Tuning a nanobody against an NlpC family hydrolase

The target is a cell wall-associated NlpC family hydrolase from Fluviicoccus, and the sequence used here may be just one domain of the protein.

Target sequence: MNFHRMTPRFAVLLLTVLTLFGCATTRASMPHAALLHVTGEEMLISAYGLMGTPYTPGGTSPSEGFDCSGFVRYVLLENGLSLPERSSDEMYRAGWQPVSREALKPGDLVFFQIGRQSRVNHVGIYVGDGQFIHAPARGGAVRVENLSLPYWQAAWSGARRVAAGG

The binder is a nanobody (VHH) of 122 residues, numbered sequentially instead of by an antibody scheme.

Starting sequence: QVQLVESGGGSVQPGGSLRLSCVVSGYTYRIYYMGWFRQVPGKGLEWVSGINFDGFAPYYADSVKGRFTISQDNAKNTVYLQMNSLKPEDTAMYYCAARASEPDSPRRKVYWGKGTQVTVSS

The predicted pose of the binder on its target:
Amino acid sequence: MNFHRMTPRFAVLLLTVLTLFGCATTRASMPHAALLHVTGEEMLISAYGLMGTPYTPGGTSPSEGFDCSGFVRYVLLENGLSLPERSSDEMYRAGWQPVSREALKPGDLVFFQIGRQSRVNHVGIYVGDGQFIHAPARGGAVRVENLSLPYWQAAWSGARRVAAGG
Amino acid sequence: QVQLVESGGGSVQPGGSLRLSCVVSGYTYRIYYMGWFRQVPGKGLEWVSGINFDGFAPYYADSVKGRFTISQDNAKNTVYLQMNSLKPEDTAMYYCAARASEPDSPRRKVYWGKGTQVTVSS
Repeated sequence: MNFHRMTPRFAVLLLTVLTLFGCATTRASMPHAALLHVTGEEMLISAYGLMGTPYTPGGTSPSEGFDCSGFVRYVLLENGLSLPERSSDEMYRAGWQPVSREALKPGDLVFFQIGRQSRVNHVGIYVGDGQFIHAPARGGAVRVENLSLPYWQAAWSGARRVAAGG
Repeated sequence: QVQLVESGGGSVQPGGSLRLSCVVSGYTYRIYYMGWFRQVPGKGLEWVSGINFDGFAPYYADSVKGRFTISQDNAKNTVYLQMNSLKPEDTAMYYCAARASEPDSPRRKVYWGKGTQVTVSS
């Protein structure tokens, strides 16, 4: 006789306890997006810690280098957000909260169309004071740029908020 | 538990100098980044300067470049911010931050100090 099988009533008690934890699911089972309740400032620390990392086409790690979306993806992953999106255009279309240029906060993703492209093809992270950090292009490295420069103003496509509470 | 403690803040006249210190204590496996941020009451957090420990040079915000110098003393687990030619606009609470990992965890975490006040007024 299996004593564990004969005590399924302990399992009912456990289900009651789990139901109580489940009934407190607003506390115990917060969505993955809520786990990114680290402030935009904490995302900035991760991003600034990668300053000077070389640009590498298709790159996704500090050791190999980054392309624009690889840099952003790495920063988000280190702050608890795992993304299925691989490209800047996919990130732009991912359904995060749109943010107007006037409402930017540190940690918001900023998106650009560089050249005569029909889609978003570049992404960075807003760091405050009209500036963003990105992996720029072949031959470059992770660095800060000013949104006020005509090049970036002309390429501007929009922004998205991924940080909770931001 | 990793802890950061800032010191060296205070009040100075415009054109004066201050040197901030940030001492890192507790168990660390590796420090990847240390930097300084500042905040004026009612305003957002502003990045000032940082050191990337993966062999890259120190970095500075444009507003402080040429006036501030960040340095480190690994023997004392300390990062310094030398602030010269101080302006009233530099008045803020200055925070030290680090990105580091602990010995039993490869996950990099962010640690903040409690801040030190800098006031520049005539």

The site on the target is mostly helical, taking in the stretch from E41 to L50 along with Y74, L77 and E78, with M51 and D129 in loops. All structures and binding outcomes here are predictions from modeled complexes, and none is measured. Each mutant is built on the running best and compared with it, beginning with the starting design, which the model cannot place on the target with confidence.

The first mutant carries R99L in CDR3, and the replacement is predicted to be beneficial. The nanobody now has a defined position, with L99 lying against the target's I45. A nonpolar leucine plausibly suits that neighbor better than a charged arginine, although there is no reliable earlier complex to compare. This mutant becomes the running best.

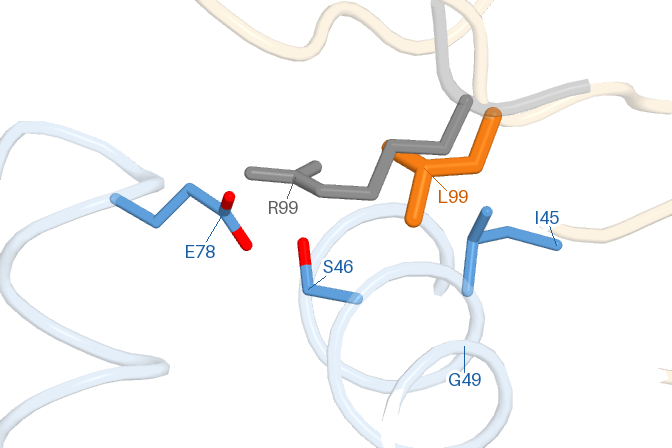
R99L near the target's I45, S46, G49 and E78, with the old side chain in gray, the new one in orange and target residues in blue. The close-ups each come from a single predicted structure, whose polar contacts are dashed; a bond that most other predictions lack is treated as absent in the text.

With Y33F in CDR1, the nanobody is more likely to bind, by the model. The tyrosine rests against the target's I45 and Y48, and the phenylalanine keeps those contacts while also reaching G49. Losing the hydroxyl may let the ring settle closer to the helix in this design. The nanobody also moves, bringing its D62 near the target's similarly charged D129, so the effect is not purely local. Y33F is carried forward.

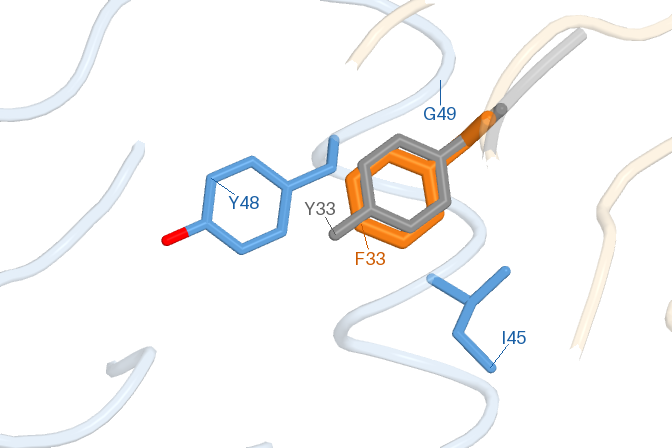
Y33F beside the target's I45, Y48 and G49.

R108L, in CDR3, is predicted to be strongly deleterious. The arginine hydrogen-bonds to the target backbone at S46 and G49, lies against L50 and E78, and forms a salt bridge with E78. Leucine can supply neither the hydrogen bonds nor the charge, which probably explains why the model no longer finds a convincing complex. R108 stays.

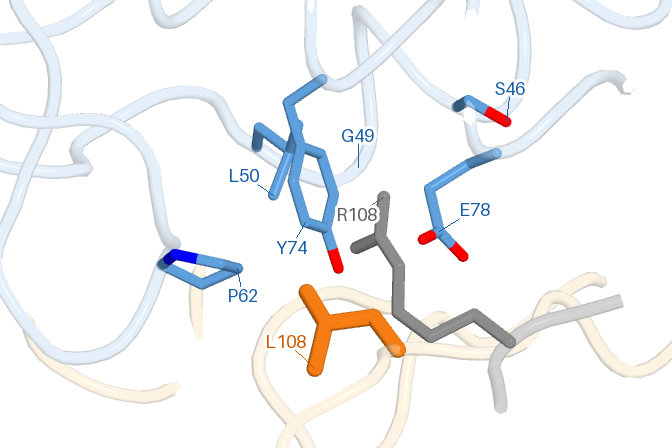
R108L with the target's S46, G49, L50, P62, Y74 and E78.

Combining N52F in CDR2 with R108I makes the nanobody far less likely to bind, by the model. The binder's N52 hydrogen-bonds to the backbone of the target's Y48, which a phenylalanine side chain cannot do, and isoleucine lacks the polar tip of R108 just as leucine does. No reliable placement emerges. Losing the arginine could be enough to account for this, so the cost of N52F is unknown. Both are dropped.

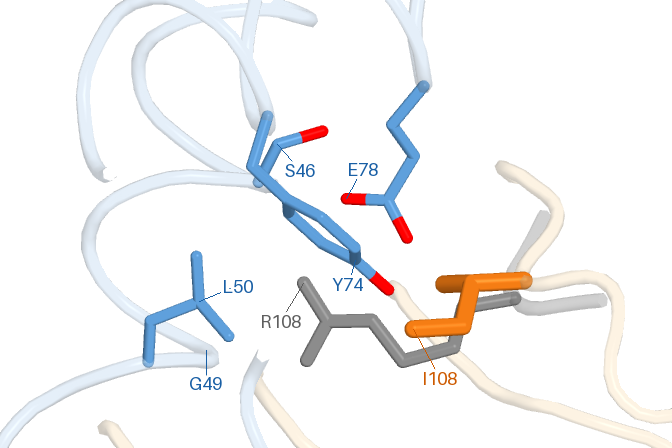
R108I laid onto the earlier design's pose, with the target's S46, G49, L50, Y74 and E78.

For R107Y in CDR3, the prediction is deleterious. Neither the arginine nor the tyrosine holds a consistent contact with the target. The nanobody sits differently, but the contacts do not explain the decline, and the running best is unchanged.

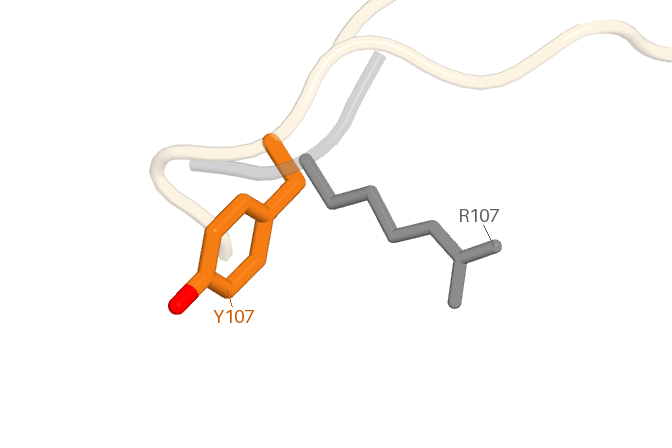
R107Y, with no target residue close enough to be drawn.

The next mutant pairs F56G in CDR2 with R107Y, and it is predicted to be beneficial. F56 leans on the target's G52, whereas the glycine makes no lasting contact, and position 107 remains unengaged. Since R107Y alone is unfavorable, adding F56G is what turns the result around. Removing the bulky ring may free the nanobody to adopt the altered position seen here, though F56G is not tested alone. Both replacements enter the running best.

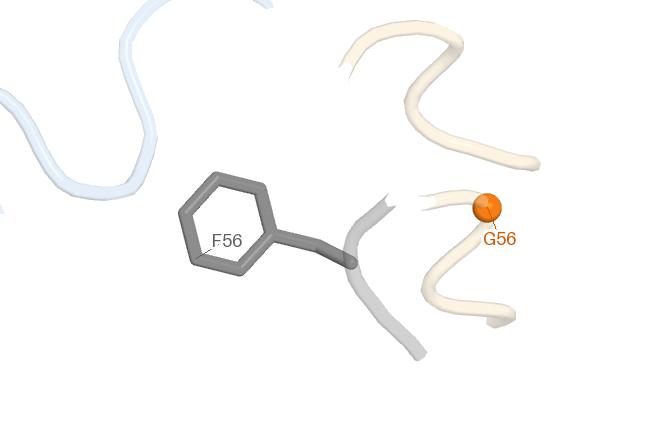
F56G, with the old binder laid onto the new pose and no target residue close enough to be drawn.

G55R in CDR2 together with V110H in CDR3 is predicted to be highly deleterious. The new arginine only grazes the target's M51 and G52, where the glycine had no regular partner. H110 keeps the valine's contacts with the target's E42 and I45 and adds hydrogen bonds to the E42 backbone and to S46. The nanobody moves, and its A97 meets I45. These added contacts do not account for the loss, and the pair is discarded.

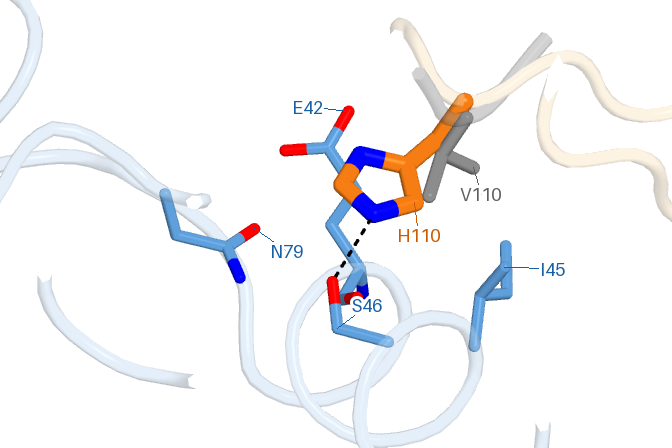
V110H among the target's E42, I45, S46 and N79.

Reverting position 33 with F33Y leaves the nanobody much less likely to bind, by the model. The phenylalanine covers the target's I45 and Y48, while the tyrosine version cannot be placed with confidence. Tyrosine made those same contacts in an earlier design, so the hydroxyl seems to be a problem in this particular background. The running best keeps F33.

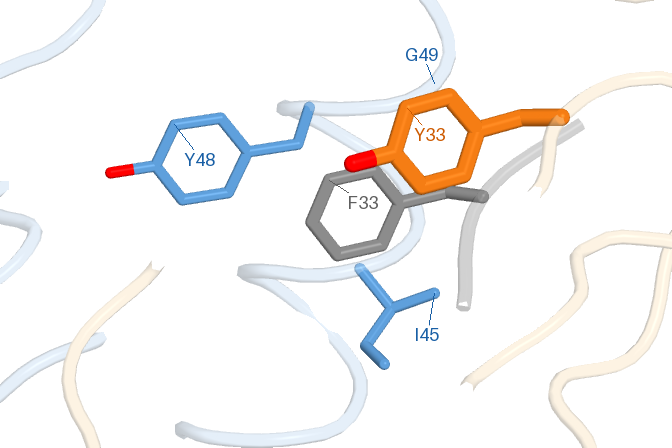
F33Y with the target's I45, Y48 and G49.

On its own, G55R is predicted to be deleterious. The arginine again just brushes the target's M51 and G52. It may be giving up glycine's backbone freedom for very little contact in return, and it is not kept.

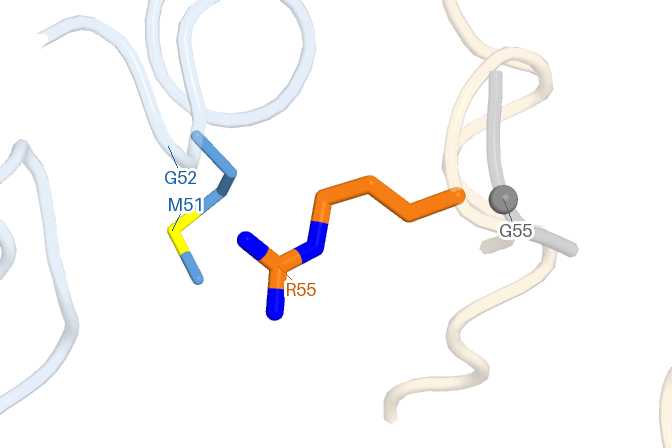
G55R near the target's M51 and G52.

V110H alone also makes binding less likely, by the model. The histidine touches the target's E42 and I45, as valine does, and hydrogen-bonds to the E42 backbone, S46 and N79. The nanobody repositions, with F33 meeting the target's G49 and L99 regaining a contact with I45 that had lapsed. Hydrogen bonds need not be a net gain, since polar groups must shed water to form them, and a compact nonpolar valine may suit I45 better. V110 stays.

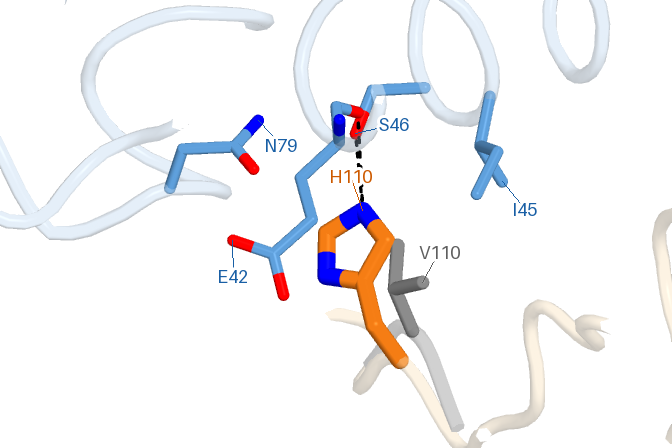
V110H with the target's E42, I45, S46 and N79.

A mutant carrying F33Y and, in CDR2, F53Y is predicted to be strongly deleterious. F33 sits against the target's I45 and Y48, F53 has no stable contact, and with both changed the model cannot settle on a complex. The outcome resembles that of F33Y alone, so F53Y offers no visible rescue. Neither is kept.

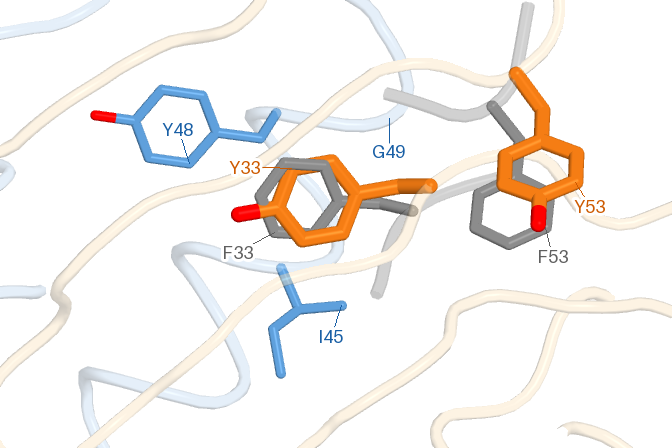
F33Y and F53Y, with the target's I45, Y48 and G49.

When F33Y is paired with E102R in CDR3, the nanobody is more likely to bind, by the model. Y33 holds the same contacts with the target's I45 and Y48 as F33. Elsewhere, L99 returns to I45, and Y107 now lies against the target's Y74 and L77. Because F33Y alone is so unfavorable, E102R makes the difference, yet neither glutamate nor arginine at 102 steadily touches the target. The charge reversal may reshape CDR3 or suit the acidic residues around the site. Both replacements are carried forward.

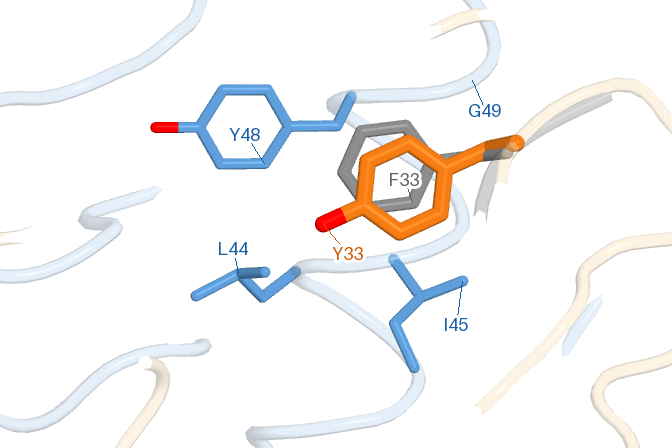
F33Y beside the target's L44, I45, Y48 and G49.

Y59W, in CDR2, is predicted to be severely deleterious. The tyrosine nestles against the target's Y48 and M51, and with tryptophan there is no dependable placement. The larger ring system may not fit the available space, so Y59 is retained.

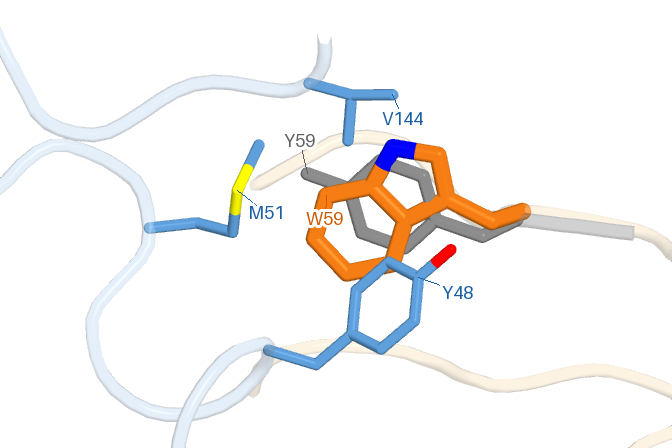
Y59W laid onto the earlier design's pose, with the target's Y48, M51 and V144.

With A97P at the base of CDR3, binding becomes less likely, by the model. Alanine only skims the target's I45, and proline makes fuller contact with it. However, proline also restricts the backbone and removes its amide hydrogen, which may cost more than the contact provides. A97 remains.

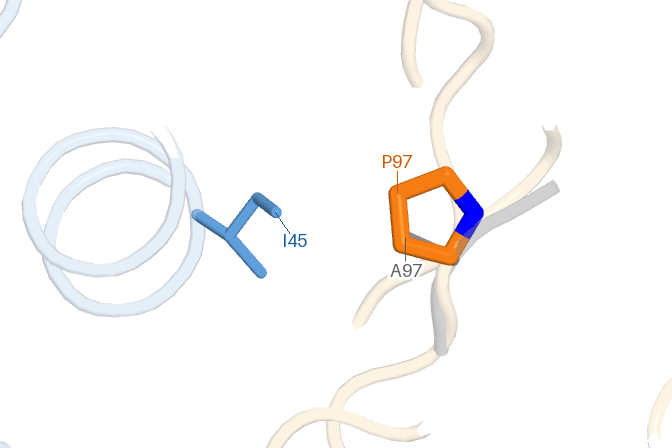
A97P next to the target's I45.

The CDR3 pair S101R and V110H is predicted to be highly deleterious. Position 101 stays clear of the target with either side chain, and H110 keeps the valine's contacts with E42 and I45. As the nanobody moves, its F37 leaves the target's E41 for L44, its W47 loses L44, and its N52 loses the hydrogen bond to the Y48 backbone. The binder's Y33 gains the target's G49, but the binder's E46 approaches the negatively charged D129. This mutant cannot separate the roles of its replacements, and both are dropped.

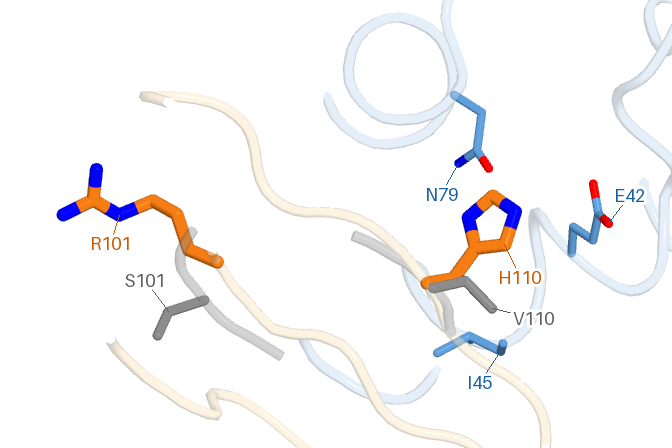
V110H and S101R, with the target's E42, I45 and N79.

On the current running best, G55R with V110H is predicted to be roughly neutral. Unlike the glycine, R55 rests on the target's G52 and hydrogen-bonds to its backbone, while H110 stays against E42 and I45. The binder's Y33 reaches the target's G49, and its D62 hydrogen-bonds to Q131. Against that, the binder's F37, W47 and N52 lose their respective contacts with E41, L44 and Y48, and its E46 again nears D129. Gains and losses may cancel, and the running best stands.

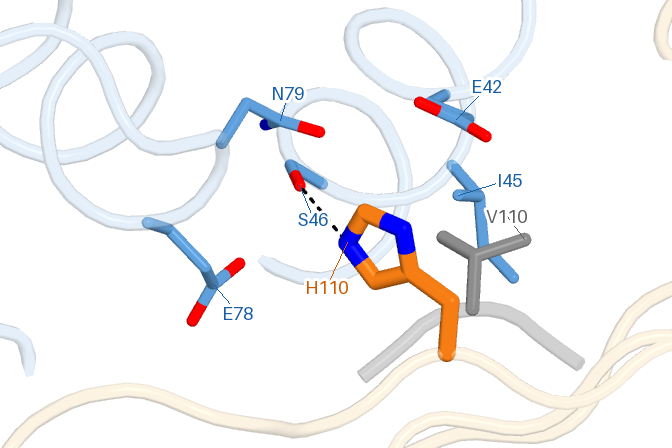
V110H with the target's E42, I45, S46, E78 and N79.

Applied singly to this background, G55R makes the nanobody far less likely to bind, by the model. The arginine lies against the target's G52 and hydrogen-bonds to the backbone of M51, contacts that glycine lacks. They do not explain so large a decline, and G55 is kept.

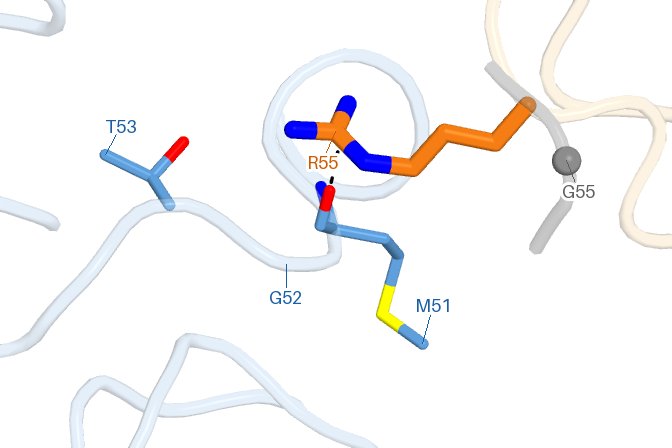
G55R near the target's M51, G52 and T53.

The single replacement V110H is predicted to be strongly deleterious here too. Histidine keeps the target's I45 and hydrogen-bonds to S46 and N79, but gives up the valine's contact with E42. The binder's F37 and W47 again lose E41 and L44, and its N52 trades the backbone of Y48 for that of M51. Its Y33 gains G49, and its E46 nears D129. The neutral pair shares most of these changes, so they cannot be the whole explanation, and the effects of G55R and V110H evidently do not simply add. V110H is discarded.

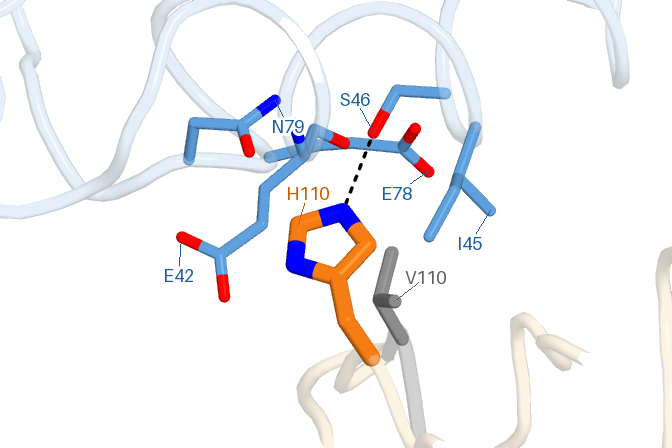
V110H among the target's E42, I45, S46, E78 and N79.

The best design overall is the mutant made with F33Y and E102R. It differs from the start by F56G, R99L, E102R and R107Y, with position 33 back at its original tyrosine. By the model, it is far more likely to bind than the starting design, and its interface is predicted with confidence.

Final sequence: QVQLVESGGGSVQPGGSLRLSCVVSGYTYRIYYMGWFRQVPGKGLEWVSGINFDGGAPYYADSVKGRFTISQDNAKNTVYLQMNSLKPEDTAMYYCAALASRPDSPYRKVYWGKGTQVTVSS

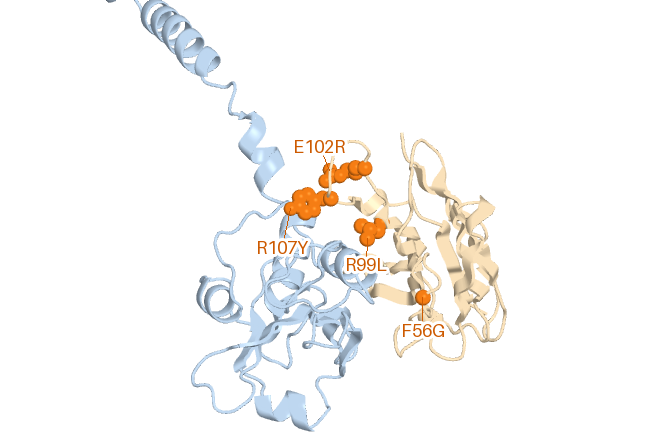
The whole final complex, with the target in pale blue, the binder in pale orange and the side chains that differ from the start as orange spheres.

Against this target, the predictions favor nonpolar and aromatic cover over the helix bearing I45 and Y48. The binder's Y33, L99 and V110 gather around I45, and its Y59 lies against Y48 and M51. The framework extends this surface, with the binder's F37, L45 and W112 meeting E41, its W47 meeting L44 and Y48, and its W112 hydrogen-bonding to E42. Position 33 takes phenylalanine or tyrosine depending on the rest of the sequence.

The predictions also favor arginine at binder position 108, where it pairs with the target's E78 and hydrogen-bonds to the backbone at S46 and G49. Beside it, Y107 covers the target's Y74, L77 and E78. The binder's N52 and D62 add hydrogen bonds to the Y48 backbone and to D129, although their individual worth is untested and D62 shares the charge of D129. Glycine at 56 and arginine at 102 appear to help indirectly, in the combinations tried.

The replacements that the predictions disfavor are an aliphatic side chain at 108, tryptophan at 59, proline at 97, and either arginine at 55 or histidine at 110 on its own. Extra contacts alone do not make a better predicted binder here, and each replacement is best judged in the sequence that will carry it.